Target: a nuclear transport factor 2 family protein from Parvularcula marina.

Target sequence: MPMFKSLFMSVATICAMPVDREADEEKIATIKSEVWPSLYRNQDVEGLGEFLAPSFVNLGPDGSAESREQSLAWVASHEWNPENFTYSIERFDWFSDDLVLVSGKGRSDRTDETGEPCRHEYFSSNLLRRTPETDLGWQALNSHVSGIGCEPEDRDH

Starting binder: DRRRDDDDEKSIDRRDLFRLARQVIREVRKDGGSDSDMRKAFRKFVAAANDYRKKNGTDDDLIDRLIRSVYRVLQKVSDGQDRI

Predicted starting complex, target first:
Amino acid sequence: MPMFKSLFMSVATICAMPVDREADEEKIATIKSEVWPSLYRNQDVEGLGEFLAPSFVNLGPDGSAESREQSLAWVASHEWNPENFTYSIERFDWFSDDLVLVSGKGRSDRTDETGEPCRHEYFSSNLLRRTPETDLGWQALNSHVSGIGCEPEDRDH
Amino acid sequence: DRRRDDDDEKSIDRRDLFRLARQVIREVRKDGGSDSDMRKAFRKFVAAANDYRKKNGTDDDLIDRLIRSVYRVLQKVSDGQDRI
């Protein structure tokens, strides 16, 4: 059985390449700050459908819950174009080499009710699972959004 | 010296604000609506509301409530874009 052992060792070596947590986190940061926004901005239903796991749910700050299919329908019918959008990851909570909770803040420029610029900020978390079979190598299991606000320019005496 | 209103562009009045508010709501409720059109309608409304307040002050509670109501509707829709 040396050929089977050799083939297994070759596959095992490829599959057992050391987990590079820093590289994984850089890839996920790129997904959060560039790829996922582009999927929405371009209304890329197919790309978003590959990135969202079958069980995906988007939990909104108003208590809403959207399934994967409802999220795909939303992106098909709505423009997503927040001004100067950025996302910054604040923490990774790894549960295994293949499962991580990512938490951070999305930001965009808005105009408040008085016409003044304000920096809109929200908090979100996403459970991400490694999926070697997909183009990105990761899928989102959820998106949970909270802490929505615009910081008005104001100060007390 | 300066004359009445025949040389002035029409000043913003309450009917203009309600018309612009309805335009924001229309864009928000439109199926397949454009985020660009929605934001444009809101900025037009806010600019008109600011002009109204400069001329009439902040003693008009009805207009203040209108501004907050339109803002809340837009914020709810804009918050719907917080998905990542």
């Amino acid at each position: 059985m040396p050929m089977f052992k050799s083939l297994f060792m070759s596959v095992a070596t490829i599959c057992a390449m050391p987990v590079d947590r820093e590289a994984d986190e850089e890839k996920i940061a790129t997904i959060k700050s560039e790829v996922w926004p582009s999927l929405y901005r371009n209304q890329d239903v197919e790309g978003l459908g590959e990135f969202l796991a079958p069980s995906f749910v988007n939990l909104g700050p108003d208590g809403s819950a959207e399934s994967r299919e409802q999220s795909l329908a939303w992106v098909a019918s709505h423009e997503w174009n927040p001004e100067n959008f950025t996302y910054s990851i604040e923490r990774f909570d790894w549960f295994s080499d293949d499962l991580v909770l990512v938490s951070g803040k999305g930001r965009s420029d808005r105009t408040d009710e008085t016409g003044e610029p304000c920096r809109h900020e929200y908090f979100s978390s996403n459970l991400l699972r490694r999926t070697p079979e997909t183009d990105l190598g990761w899928q989102a299991l959820n998106s949970h959004v909270s802490g929505i606000g615009c910081e008005p320019e104001d100060r007390d005496h | 010296d300066r004359r009445r209103d025949d040389d002035d562009e029409k000043s913003i009045d309450r009917r203009d604000l309600f018309r612009l508010a309805r335009q924001v709501i229309r864009e928000v409720r439109k199926d397949g609506g454009s985020d660009s059109d929605m934001r444009k309608a809101f900025r037009k409304f806010v600019a008109a509301a600011n002009d109204y307040r400069k001329k009439n002050g902040t003693d008009d509670d009805l207009i203040d409530r209108l501004i907050r109501s339109v803002y809340r509707v837009l914020q709810k829709v804009s918050d719907g874009q917080d998905r990542i």

All structures and outcomes here are model predictions, and experiments might show otherwise.

## Candidate 1

What happens when the binder changes S to R at position 36 (helix 2) and D to Y at position 82 (the C-terminal tail)?

Result: Predicted affinity falls, and no reliable pose emerges. S36 has no stable contact to lose, but D82 forms a salt bridge with target R110 and a hydrogen bond with H120. Tyrosine may be too bulky there.

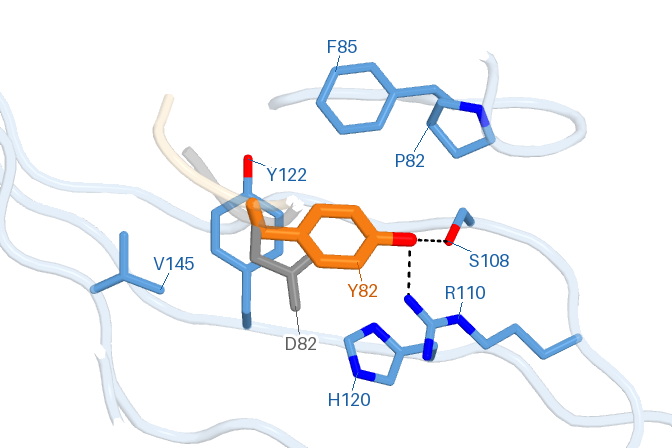
D to Y at position 82 near target R110, H120 and Y122, with the old side chain gray, the new orange and the target blue. In every panel, a dashed line is a polar contact in that particular model; the discussion ignores those that don't recur across predictions.

## Candidate 2

How does the binder fare with Y to M at position 71 and G to H at position 80, both in helix 3?

Result: The pair is computed to be unfavorable. Y71 lies against target D112 and E113, while methionine reaches only E113. H80 adds a hydrogen bond to target D62, which may not make up for the lost ring.

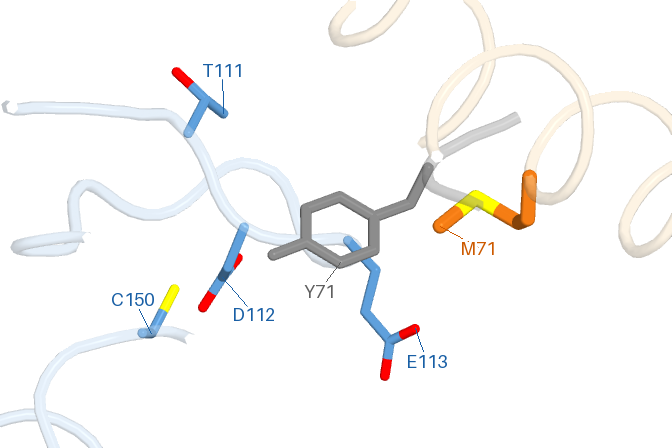
Y to M at position 71, beside target D112 and E113.

## Candidate 3

What follows from N to T at position 50 (helix 2) and D to W at position 82?

Result: A large predicted loss, with no dependable pose. The mutations remove both the asparagine that hydrogen-bonds to the target's T114 backbone and the aspartate paired with R110. Crowding at 82 is again plausible.

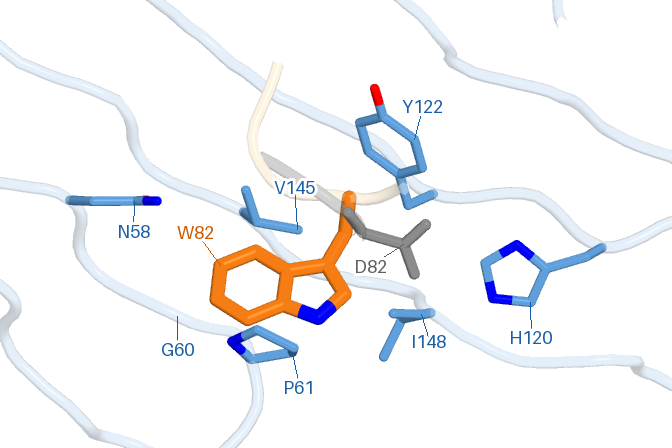
D to W at position 82, near target H120, Y122 and V145.

## Candidate 4

What about Y to H at position 71 with D to K at position 82?

Result: Predicted affinity falls sharply, and the binder cannot be placed with confidence. Lysine may be repelled by target R110, and histidine offers D112 and E113 a smaller, more polar ring.

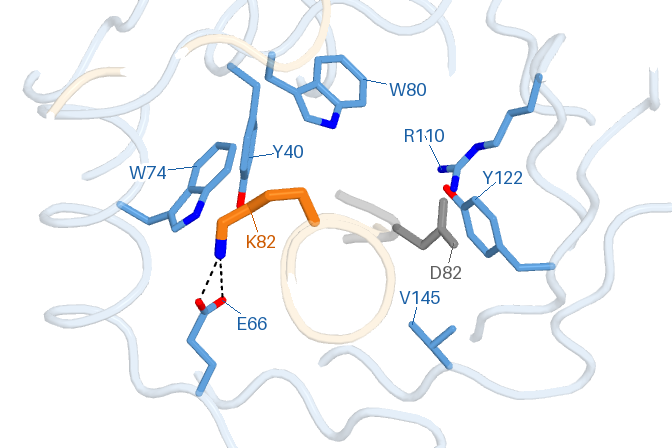
D to K at position 82, near target R110 and Y122.

## Candidate 5

What is the effect of R to K at position 68 and S to Q at position 78, both in helix 3?

Result: A predicted gain, making this the current lead. Position 68 only grazes target E113 either way. Q78 keeps its backbone hydrogen bond to target R110 and now also rests against that residue, a likely benefit of greater length. Binder R43 also picks up a hydrogen bond to target T111.

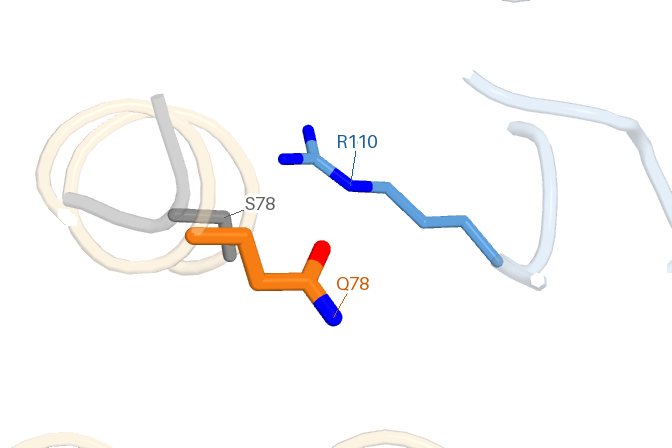
S to Q at position 78, beside target R110.

## Candidate 6

How do D to N at position 35 (helix 2) and Y to F at position 71 compare with the current lead?

Result: They are predicted to boost binding and are carried forward. D35 only brushes the target, whereas N35 hydrogen-bonds to the side chain and backbone of target N81. A neutral amide may also sit more easily beside acidic E83. F71 retains target D112 and E113, suggesting the hydroxyl is dispensable.

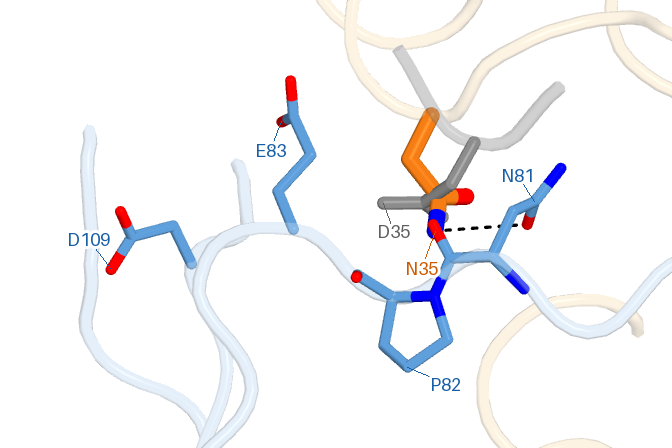
D to N at position 35, near target N81 and E83.

## Candidate 7

What do R to N at position 39 and F to Y at position 42 do in helix 2?

Result: Predicted affinity rises, and this becomes the current lead. Y42 keeps its packing against target T111 and E113 and adds a hydrogen bond to the E113 backbone. N39 gives up arginine's salt bridge to target E83 and touches only T111. The new hydroxyl may outweigh that loss, though neither mutation is tried alone.

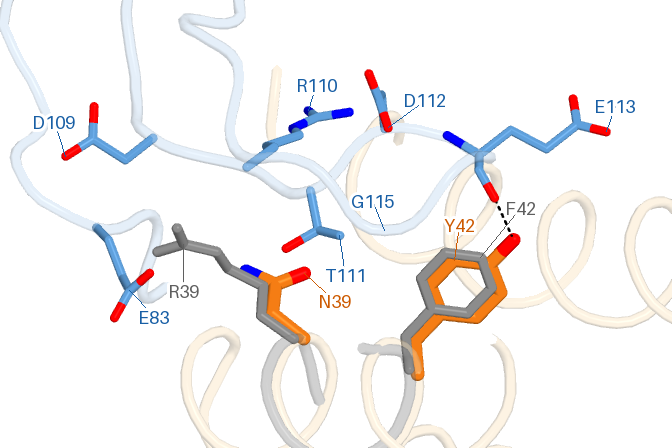
R to N at position 39 and F to Y at position 42, near target E83, T111 and E113.

## Candidate 8

What comes of R to M at position 53 (helix 2) and I to V at position 63 (helix 3)?

Result: Predicted binding is essentially unchanged, so the current lead stays. Neither position makes lasting contact with the target, before or after.

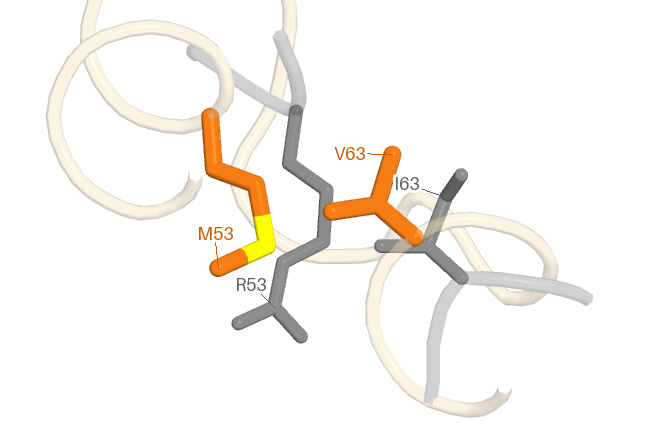
R to M at position 53 and I to V at position 63, with no target residue close enough to draw.

## Candidate 9

How does helix 3 respond to D to H at position 79 and Q to H at position 81?

Result: The candidate scores below the current lead in predicted binding. H79 touches target P61 and I148 but loses the salt bridge to R110. H81 preserves most of glutamine's contacts, apart from a hydrogen bond to target N81. The missing charge pair is a likely cost.

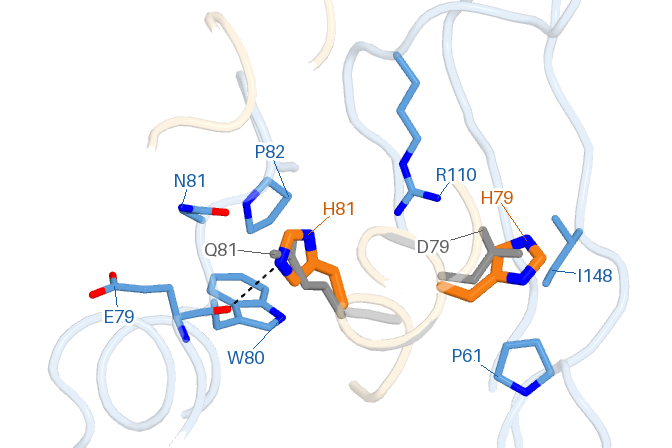
D to H at position 79 and Q to H at position 81, near target R110, W80 and N81.

## Candidate 10

What happens with V to E at position 46 (helix 2) and R to A at position 83 (the tail)?

Result: These are predicted to diminish binding greatly. Binder R83 lies against target Y40 and W74 and forms a salt bridge with E66. Of these, alanine keeps only Y40. That loss probably outweighs the new hydrogen bonds from E46 to the target backbone at T114 and G115.

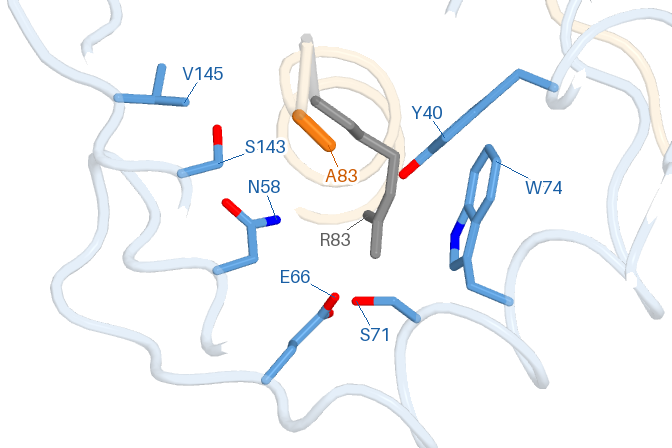
R to A at position 83, near target Y40, E66 and W74.

## Candidate 11

What about Q to Y at position 78 with Q to M at position 81?

Result: A large predicted loss. Y78 meets target R110 much as glutamine does, but binder D79 loses its salt bridge there. M81 lacks an amide, so hydrogen bonds to target E79 and N81 disappear, along with packing against W74. This site appears to prefer a polar side chain.

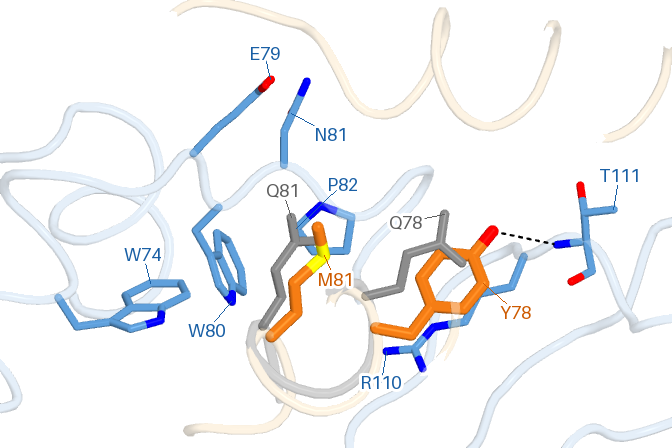
Q to Y at position 78 and Q to M at position 81, near target R110, W74 and W80.

## Candidate 12

How do I to M at position 67 (helix 3) and F to V at position 71 fare?

Result: They are computed to be strongly unfavorable. Position 67 stays at the fringe of target E113, while V71 no longer reaches D112. Valine is small and a poor helix former, which may loosen the fit. The salt bridge from binder D79 to R110 also goes.

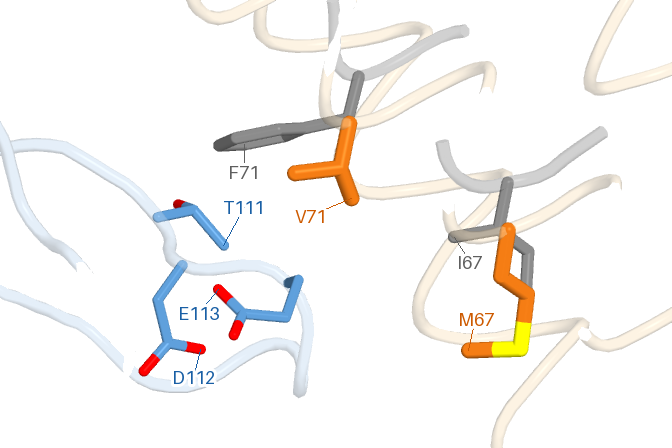
I to M at position 67 and F to V at position 71, near target D112 and E113.

## Candidate 13

What follows from S to A at position 36 and D to I at position 82?

Result: Predicted affinity holds roughly level, and the current lead stays. A36 still touches target E83, without the hydrogen bond serine now makes. I82 trades polar bonds to target R110 and H120 for nonpolar contact with V145, and keeps Y122. Since Y, W and K all appear in poorer candidates, compactness may matter more here than negative charge.

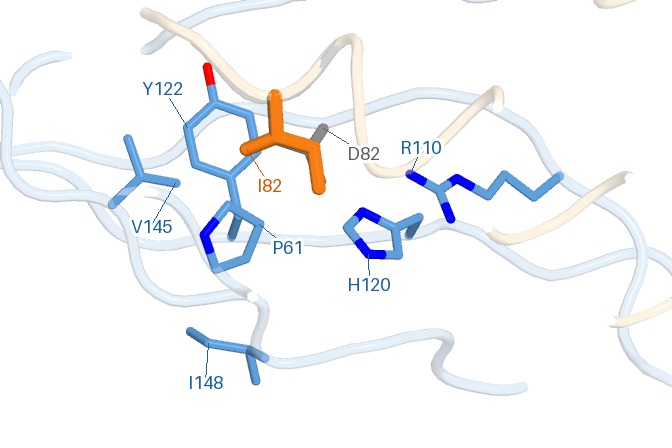
D to I at position 82, near target R110, Y122 and V145.

## Candidate 14

What is the effect of F to I at position 71 and I to Y at position 84, the binder's last residue?

Result: Predicted affinity falls steeply. I71 misses target D112, and binder Y42 loses hold of E113. Y84 keeps isoleucine's neighbors, including target W36, Y40 and W80, so its contacts show no obvious defect. The missing ring at 71 is a plausible cause, though crowding at 84 remains possible.

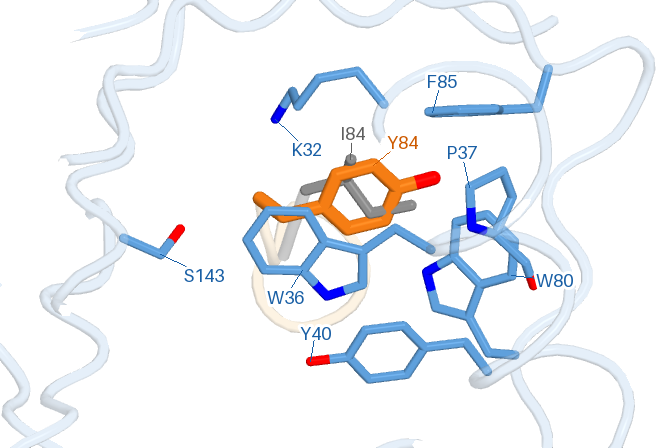
I to Y at position 84, among target W36, Y40, W80 and F85.

## Candidate 15

How does the binder fare with D to Y at position 79 and I to H at position 84?

Result: The pair is predicted to diminish binding. Y79 touches target P61 and H120 but forfeits the R110 salt bridge. H84 gains hydrogen bonds to target K32 while losing W80 and a backbone bond to Y122. A polar ring may suit this largely aromatic pocket poorly.

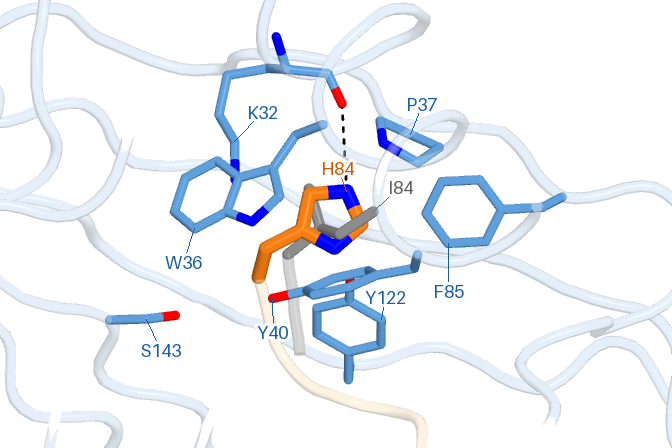
I to H at position 84, near target K32, W36 and Y122.

## What the predictions favor

Candidate 7 is the best overall and scores far above the start in predicted binding. It carries N35, N39, Y42, K68, F71 and Q78.

Final binder: DRRRDDDDEKSIDRRDLFRLARQVIREVRKDGGSNSDMNKAYRKFVAAANDYRKKNGTDDDLIDRLIKSVFRVLQKVQDGQDRI

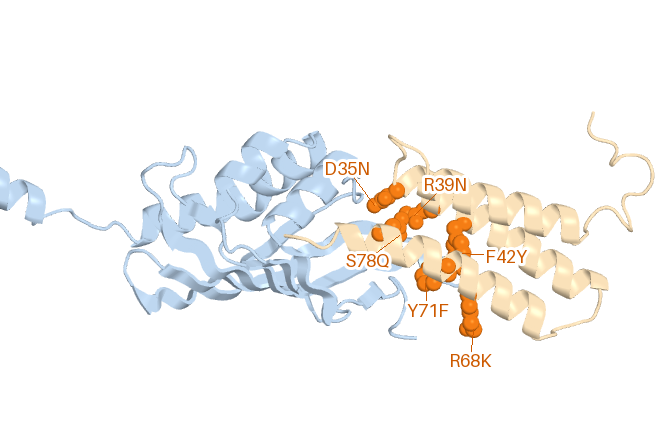
The final complex, with the target pale blue, the binder pale orange and side chains that differ from the start as orange spheres.

All mutations come in pairs, so preferences at single positions are inferences.

In the binder's tail, the predictions favor aliphatic I84 in the pocket of target W36, Y40, W80 and F85, and long, positive R83 between Y40, W74 and E66. Position 82 accepts compact D or I.

Along the helices, they favor acidic D79 and longer, polar Q78 at target R110, and amides at binder positions 35 and 81 for hydrogen bonds around target N81. The target's T111–E113 stretch suits aromatic F71 and Y42, with binder R43 bonding to T111 and K68 pairing with E113 in the final model.

The predictions argue against bulky or positive residues at binder position 82, losing the six-membered ring at 71, removing the charges at 79 or 83, and replacing Q81 or I84.